Side-chain choices for a minibinder against UPF0235 protein Lade_1331

This site on the bacterial UPF0235 protein Lade_1331 mixes oily side chains with lysines and acidic residues, spread over helices, a strand and loops. A binder has to shield the oily parts from water while leaving each charge either solvated or paired.

Target sequence: MLSNWLRLKIMWFKIQDQYVTFQIIAKPNAKKTALVKITEHELYIAIHAKPHKGEANKELLLFLSKLFATPKSSITLKGEHSKYKHVVVPLTASLQKIINDPSLLLNETKDSS

Starting minibinder, 63 residues: PPYQLSDLSVEVPSRAAGERRLREVIALAARNGYEAKVKIVNWDPDDPNSWFVAAFVRPRPPQ

Backbone model:
Amino acid sequence: MLSNWLRLKIMWFKIQDQYVTFQIIAKPNAKKTALVKITEHELYIAIHAKPHKGEANKELLLFLSKLFATPKSSITLKGEHSKYKHVVVPLTASLQKIINDPSLLLNETKDSS
Amino acid sequence: PPYQLSDLSVEVPSRAAGERRLREVIALAARNGYEAKVKIVNWDPDDPNSWFVAAFVRPRPPQ
Repeated sequence: MLSNWLRLKIMWFKIQDQYVTFQIIAKPNAKKTALVKITEHELYIAIHAKPHKGEANKELLLFLSKLFATPKSSITLKGEHSKYKHVVVPLTASLQKIINDPSLLLNETKDSS
Repeated sequence: PPYQLSDLSVEVPSRAAGERRLREVIALAARNGYEAKVKIVNWDPDDPNSWFVAAFVRPRPPQ
């Protein structure tokens, strides 16, 4: 048997009709906003903004809009008062490219500066 | 074929450990006919020991 370590995991996204659903764990009060970890179930997103008065949600939507190349108005965010969030994004050509290569979602941490 | 998240992805205690893991993943994938992309992320910037090695693999195109 070639390798069990290469078995494909359950996908961290779900495609339904013309939309893709992601589970997100948002972590506010970070030094910078970034996607920092992908598991088989969730995207972990650090958010620079404070967790008050919708600022973190605004920053999250802006980040997701940029990450998925999708207008903010087209992204549905649920769980606005929770760190455990669900987002629904239209399945566009840009998002399909990410689904085909999820490494595009992560900006590696550069060597020391 | 699409890249998919691999079970080789793991949290590690340092960037150096992440770099060792990256080299292991690339070598293992190459030996088994897979292409790999690996990214090293400090997933909690406030914790210098919170590193994540994200490994993505796909079968190499027909040879």

All structures and binding changes here come from computer modelling of each mutant's interface, not from measurement. Every edit is made in the binder, and each mutant is compared with the baseline, meaning the best design so far.

What follows from F to M at position 52 together with F to I at position 56? Both sit in the binder's third strand, where F52 lies against target K37 and I38, and F56 against target P102, S103 and L106.

Prediction: Computed affinity falls sharply, and the mutant has no reliable placement on the target. Losing flat aromatic surface may be the cause, but the two edits cannot be judged separately.

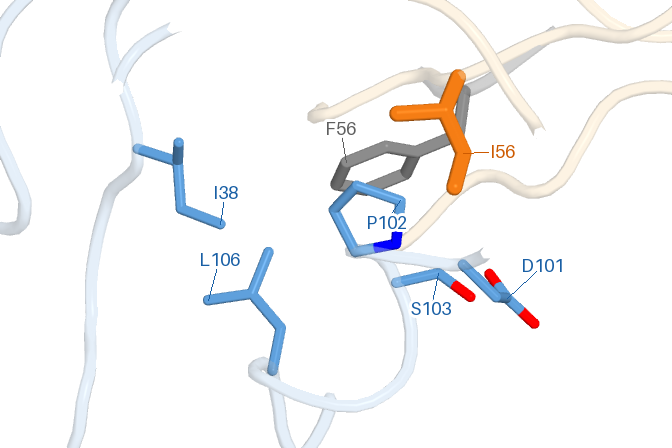
F to I at position 56 is overlaid on the baseline pose near target I38, P102, S103 and L106, with the old side chain gray, the new one orange and target residues blue. The close-ups each come from a single predicted structure, whose polar contacts are dashed; the discussion ignores those that don't recur across predictions.

How does Y to R at position 3 fare? This loop tyrosine rests on target D101, and its backbone hydrogen-bonds to that of target N100.

Prediction: The mutant is expected to be a much weaker binder, with no trustworthy bound arrangement. Arginine might seem a natural partner for aspartate, but the tyrosine ring may be needed to seat this loop.

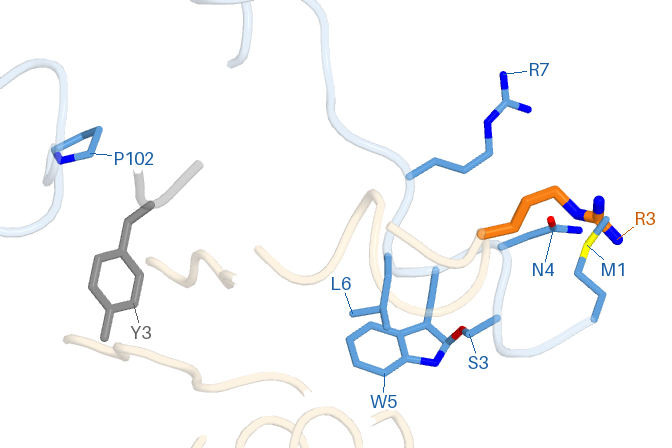
Y to R at position 3 is overlaid on the baseline pose near target W5, L6, R7 and P102.

What does L to R at position 22 do? The leucine, in the binder's helix, has no lasting contact with the target.

Prediction: Modelled affinity rises, and the edit joins the baseline. R22 forms a salt bridge with target E108, which also gains a hydrogen bond to the backbone of binder I40. The long, positive side chain probably helps offset binder E19, now close to the same acid.

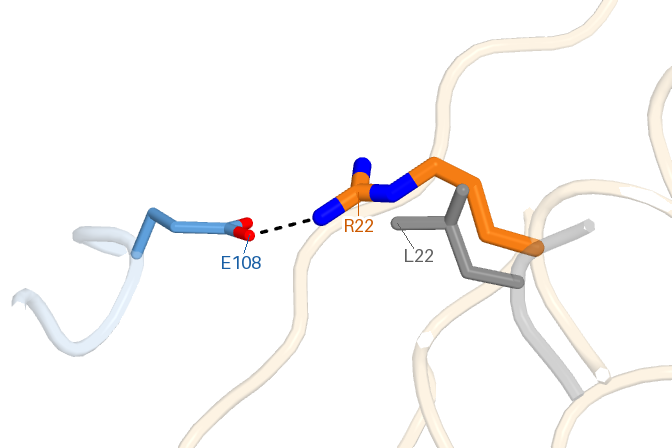
L to R at position 22 is shown with target E108.

What about A to I at position 29, another helix residue without a steady target partner?

Prediction: This edit is predicted to boost binding and is kept. I29 reaches target W5, which binder L28 and N32 also touch. The larger hydrocarbon likely covers ring surface beyond alanine's reach.

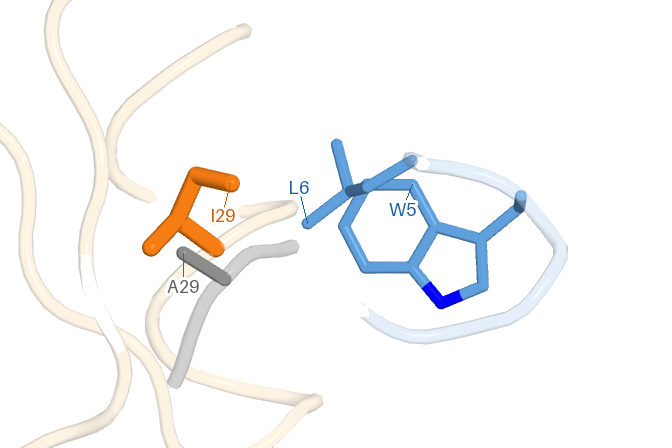
A to I at position 29 is shown with target W5 and L6.

What happens with F to L at position 56 alone? The ring now touches target I38, P102, S103 and L106.

Prediction: Predicted binding is greatly reduced, and no dependable complex emerges. Since leucine is also hydrophobic, this patch seems to need phenylalanine's size or flat shape as well.

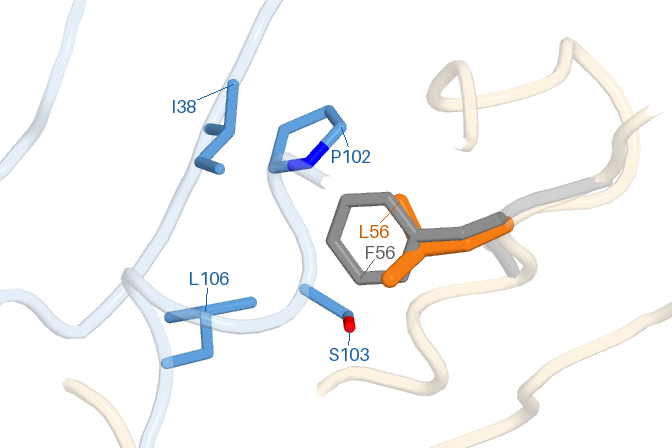
F to L at position 56 is overlaid on the baseline pose beside target I38, P102, S103 and L106.

How do R to H at position 22 and P to L at position 45 perform together? R22 pairs with target E108, while the loop residue P45 touches target A30.

Prediction: Computed affinity falls. H22 has no steady partner, and L45 lies against target K32. The lost salt bridge is a plausible cause, as histidine is shorter and mostly neutral, though removing proline may also loosen the loop.

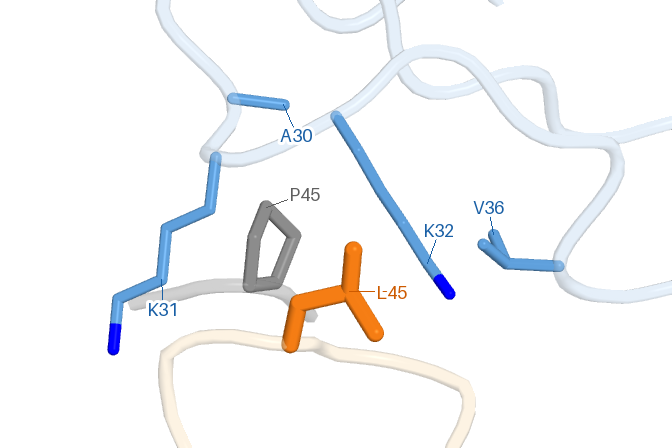
P to L at position 45 is shown with target A30, K31, K32 and V36.

What is the effect of V to Q at position 41? This second-strand valine sits against target V36.

Prediction: A weaker binder is expected. Q41 keeps that contact, touches target L106 and hydrogen-bonds to the backbone of target N107. These additions may not repay the cost of putting a polar amide between oily residues.

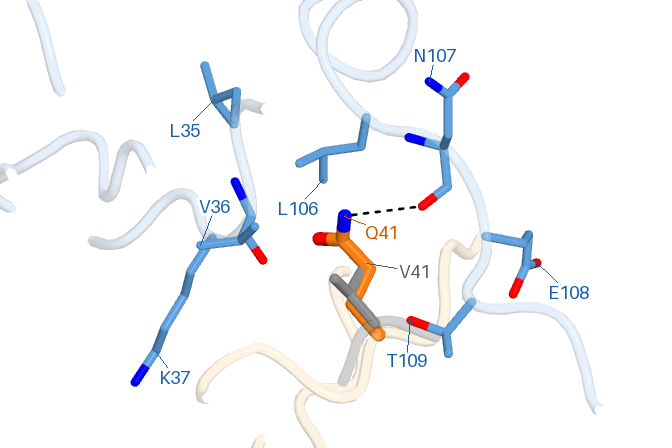
V to Q at position 41 is shown with target V36, L106 and N107.

How does D to Q at position 7 compare? This loop aspartate only grazes target L8 and I10.

Prediction: Modelled affinity falls steeply, leaving the binder's placement uncertain. Such light contacts do not explain the result, although D7 pairs with target K9 in the starting design, so its charge may matter.

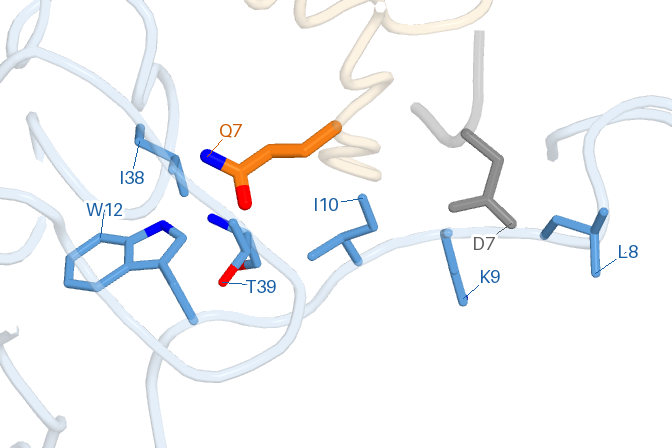
D to Q at position 7 is overlaid on the baseline pose near target L8, K9 and I10.

What comes of V to D at position 57, a third-strand residue with no persistent target contact in this baseline?

Prediction: The edit is predicted to diminish binding severely, and the complex cannot be modelled with confidence. Aspartate is charged and poorly suited to strands, so it may disturb the binder's own fold.

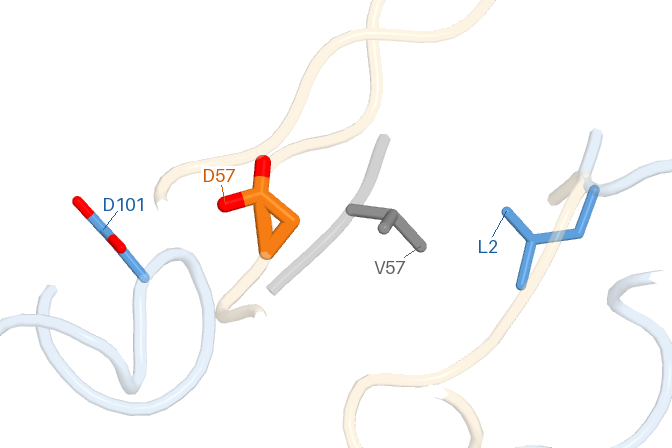
V to D at position 57 is overlaid on the baseline pose near target L2 and D101.

What does W to T at position 43 do? This loop tryptophan spreads across target K27, V36, K37 and Y44.

Prediction: Predicted binding is essentially unchanged, and the baseline keeps W43. T43 touches only target V36, while binder V41 gains target L106. The broad ring apparently adds little net benefit.

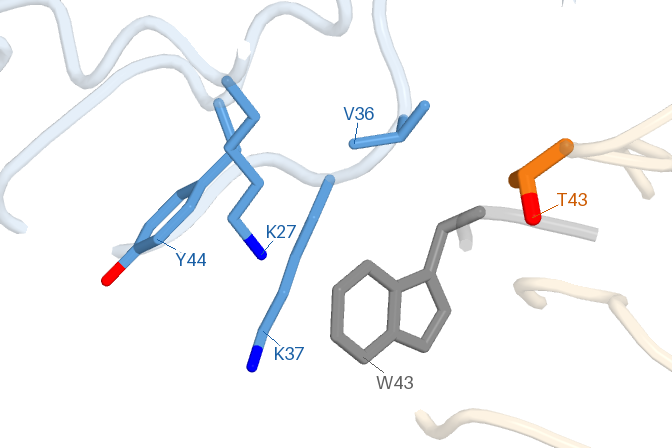
W to T at position 43 is shown with target K27, V36, K37 and Y44.

And W to M at position 43, starting from the same tryptophan contacts?

Prediction: Predicted binding is improved, so M43 is carried forward. It lies against target V36 and K37, while binder V41 gains target L106 and binder D46 forms a salt bridge with target K31. Flexible methionine may fit more easily than tryptophan while covering more than threonine.

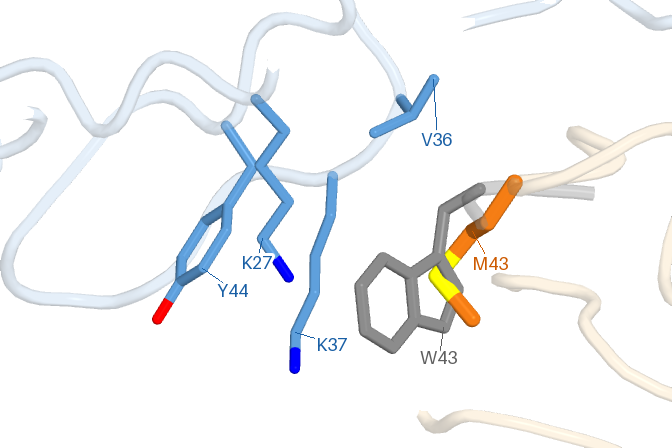
W to M at position 43 is shown with target K27, V36, K37 and Y44.

How does W to T at position 51 fare? This third-strand tryptophan leans on target T109.

Prediction: Computed affinity falls. T51 makes no lasting target contact, binder V41 loses target V36, and binder M43 loses target K37. Threonine is probably too short to support the target's loop here.

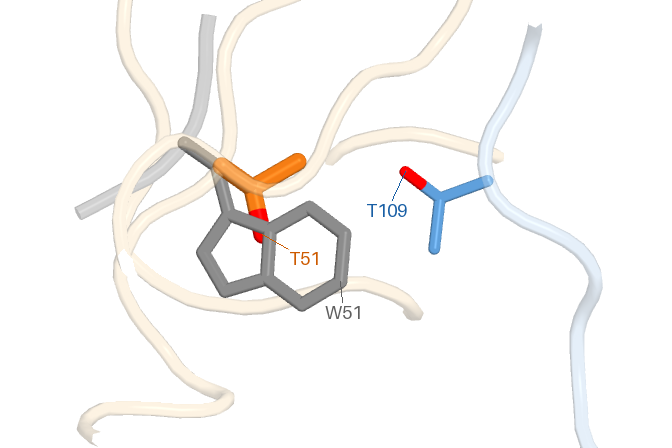
W to T at position 51 is shown with target T109.

What does V to Q at position 41 do in the present baseline, where valine touches both target V36 and L106?

Prediction: Predicted binding is again reduced. Q41 keeps target L106 and hydrogen-bonds to the backbone of target L35, but leaves target V36. Both glutamine mutants suggest that a compact nonpolar fit is worth more here than an added hydrogen bond.

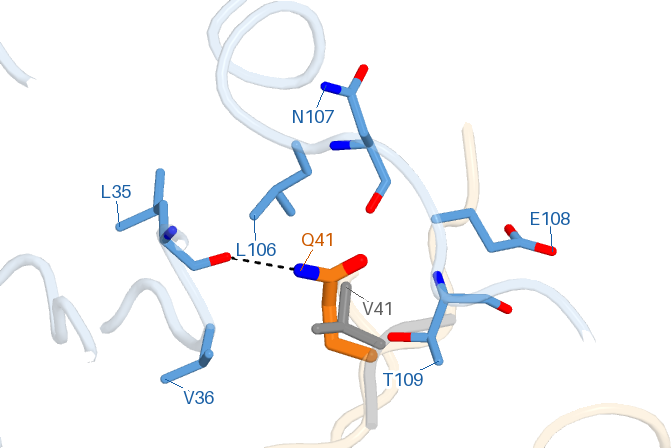
V to Q at position 41 is shown with target L35, V36 and L106.

What follows from L to Y at position 8, where the binder's loop leucine touches target W5?

Prediction: Expected affinity holds about level, and leucine stays. Y8 has no steady target contact, which suggests that the leucine's contact is dispensable.

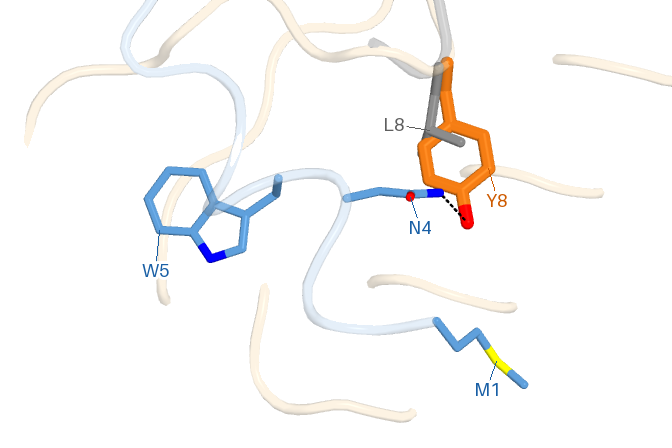
L to Y at position 8 is shown with target M1, N4 and W5.

What about L to W at position 8, replacing that same leucine beside target W5?

Prediction: Predicted binding is about the same, so the baseline stands. W8 does touch target W5, but a larger surface at this position seems to offer no advantage.

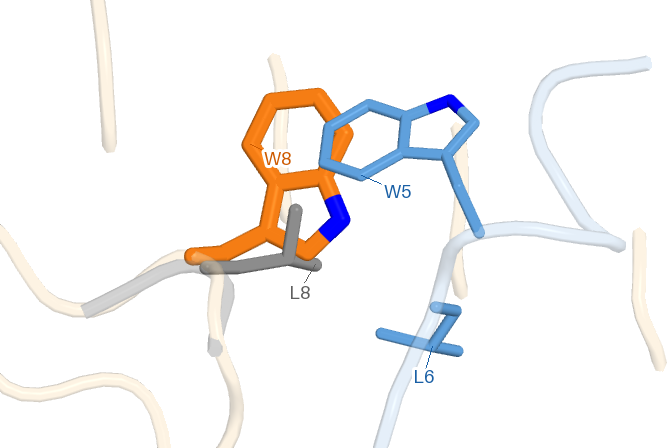
L to W at position 8 is shown with target W5 and L6.

How do D to W at position 46 and F to V at position 56 combine? The loop residue D46 pairs with target K31, and F56 touches target P102, S103 and L106.

Prediction: A far weaker binder is expected, with no settled position on the target. Given the leucine result at position 56, losing the ring could be enough, but the share due to position 46 is unknown.

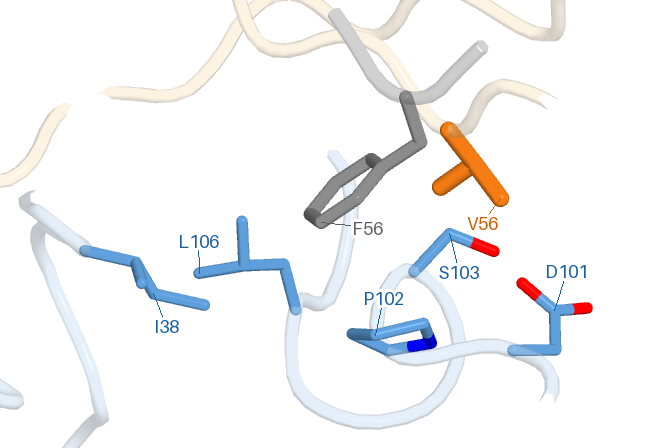
F to V at position 56 is overlaid on the baseline pose beside target I38, P102, S103 and L106.

What happens with Q to W at position 4 plus V to M at position 57? In this baseline the loop residue Q4 lacks a steady partner, while V57 touches target W5.

Prediction: Modelled affinity rises, and both edits enter the baseline. W4 lies against target K9, M57 retains target W5, and the backbones of binder L5 and target I10 regain a hydrogen bond. The ring may steady the loop along lysine's hydrocarbon stem, or methionine may fit its spot better; neither edit is tested alone.

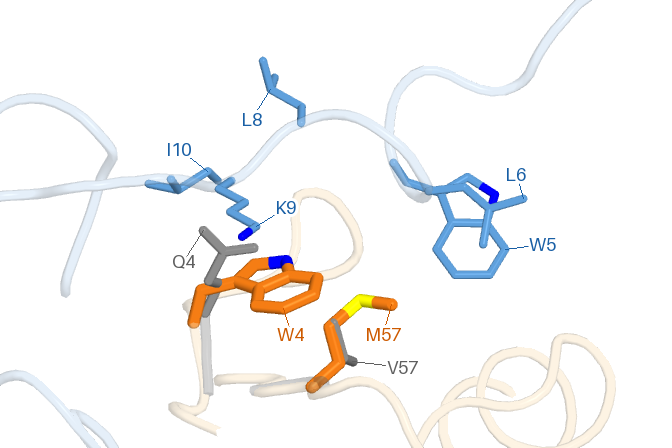
Q to W at position 4 and V to M at position 57 are shown with target W5, K9 and I10.

What is the effect of K to L at position 37 with F to M at position 52? Binder K37, in the second strand, forms a salt bridge with target D101, and F52 rests on the target's own K37.

Prediction: The pair is predicted to diminish binding greatly, and no reliable contacts can be assigned. Leucine cannot pair with an acid and methionine lacks a ring, so either loss, or both, could be responsible.

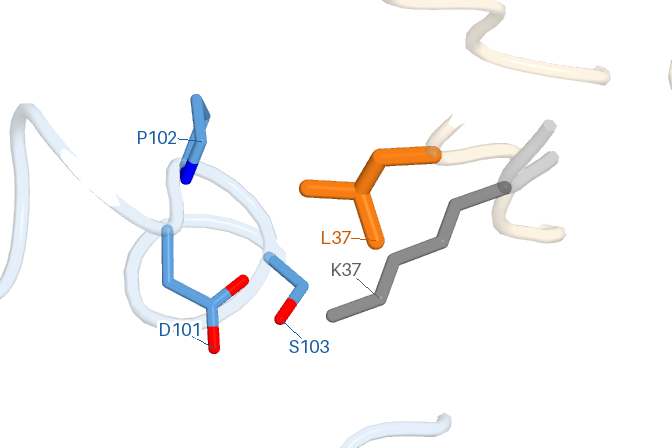
K to L at position 37 is shown with target D101, P102 and S103.

How does K to H at position 37 fare alone, replacing the lysine paired with target D101?

Prediction: Computed affinity falls. H37 hydrogen-bonds to target D101, but a mostly neutral ring is likely a poorer partner than a full positive charge. Binder L5 also loses its hold on target I10, which may contribute.

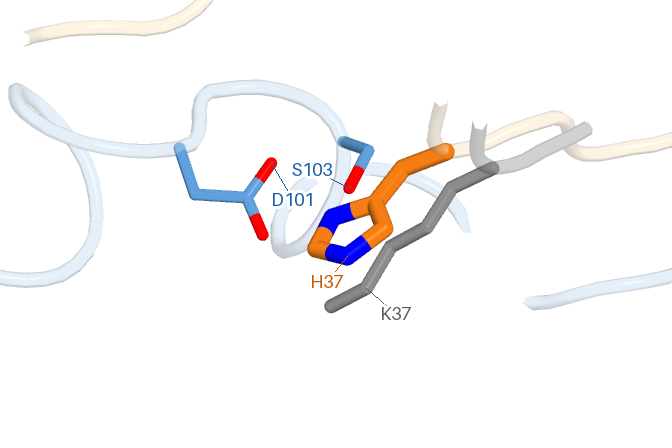
K to H at position 37 is shown with target D101 and S103.

The best design overall carries Q to W at position 4, L to R at position 22, A to I at position 29, W to M at position 43 and V to M at position 57. It is expected to be a much stronger binder than the start, and its interface is modelled with confidence.

Final sequence: PPYWLSDLSVEVPSRAAGERRRREVIALIARNGYEAKVKIVNMDPDDPNSWFVAAFMRPRPPQ

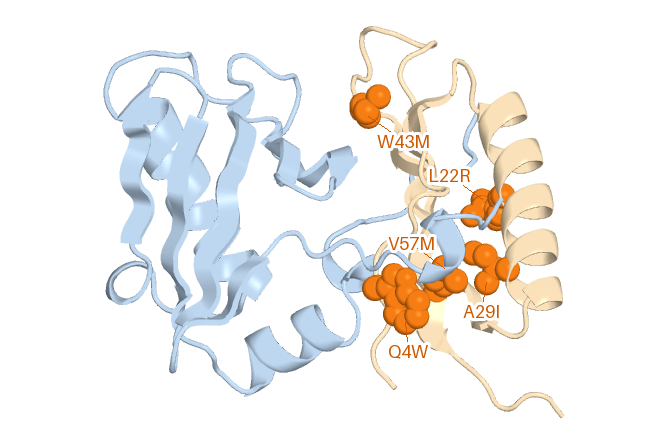
The whole final complex shows the target in pale blue, the binder in pale orange and the side chains that differ from the start as orange spheres.

For this target, the predictions favor phenylalanine at binder position 56 against target I38, P102, S103 and L106, tyrosine at 3 beside target N100 and D101, and tryptophan at 51 on target T109. They favor long, positive side chains facing the target's acids: arginine at 22 for E108 and lysine at 37 for D101. Nonpolar side chains do best when sized to their spot, with isoleucine at 29 on target W5, and valine at 41 and methionine at 43 on target V36. Tryptophan at 4 and methionine at 57 are supported as a pair, while position 8 tolerates larger rings without gain.

The predictions argue against smaller aliphatic residues at 56, arginine at 3, threonine at 51, histidine at 37, glutamine at 41 and aspartate at 57. They also favor keeping aspartate at 7 despite its modest contacts. Keeping phenylalanine at 52 is prudent, although it is only ever replaced alongside another edit.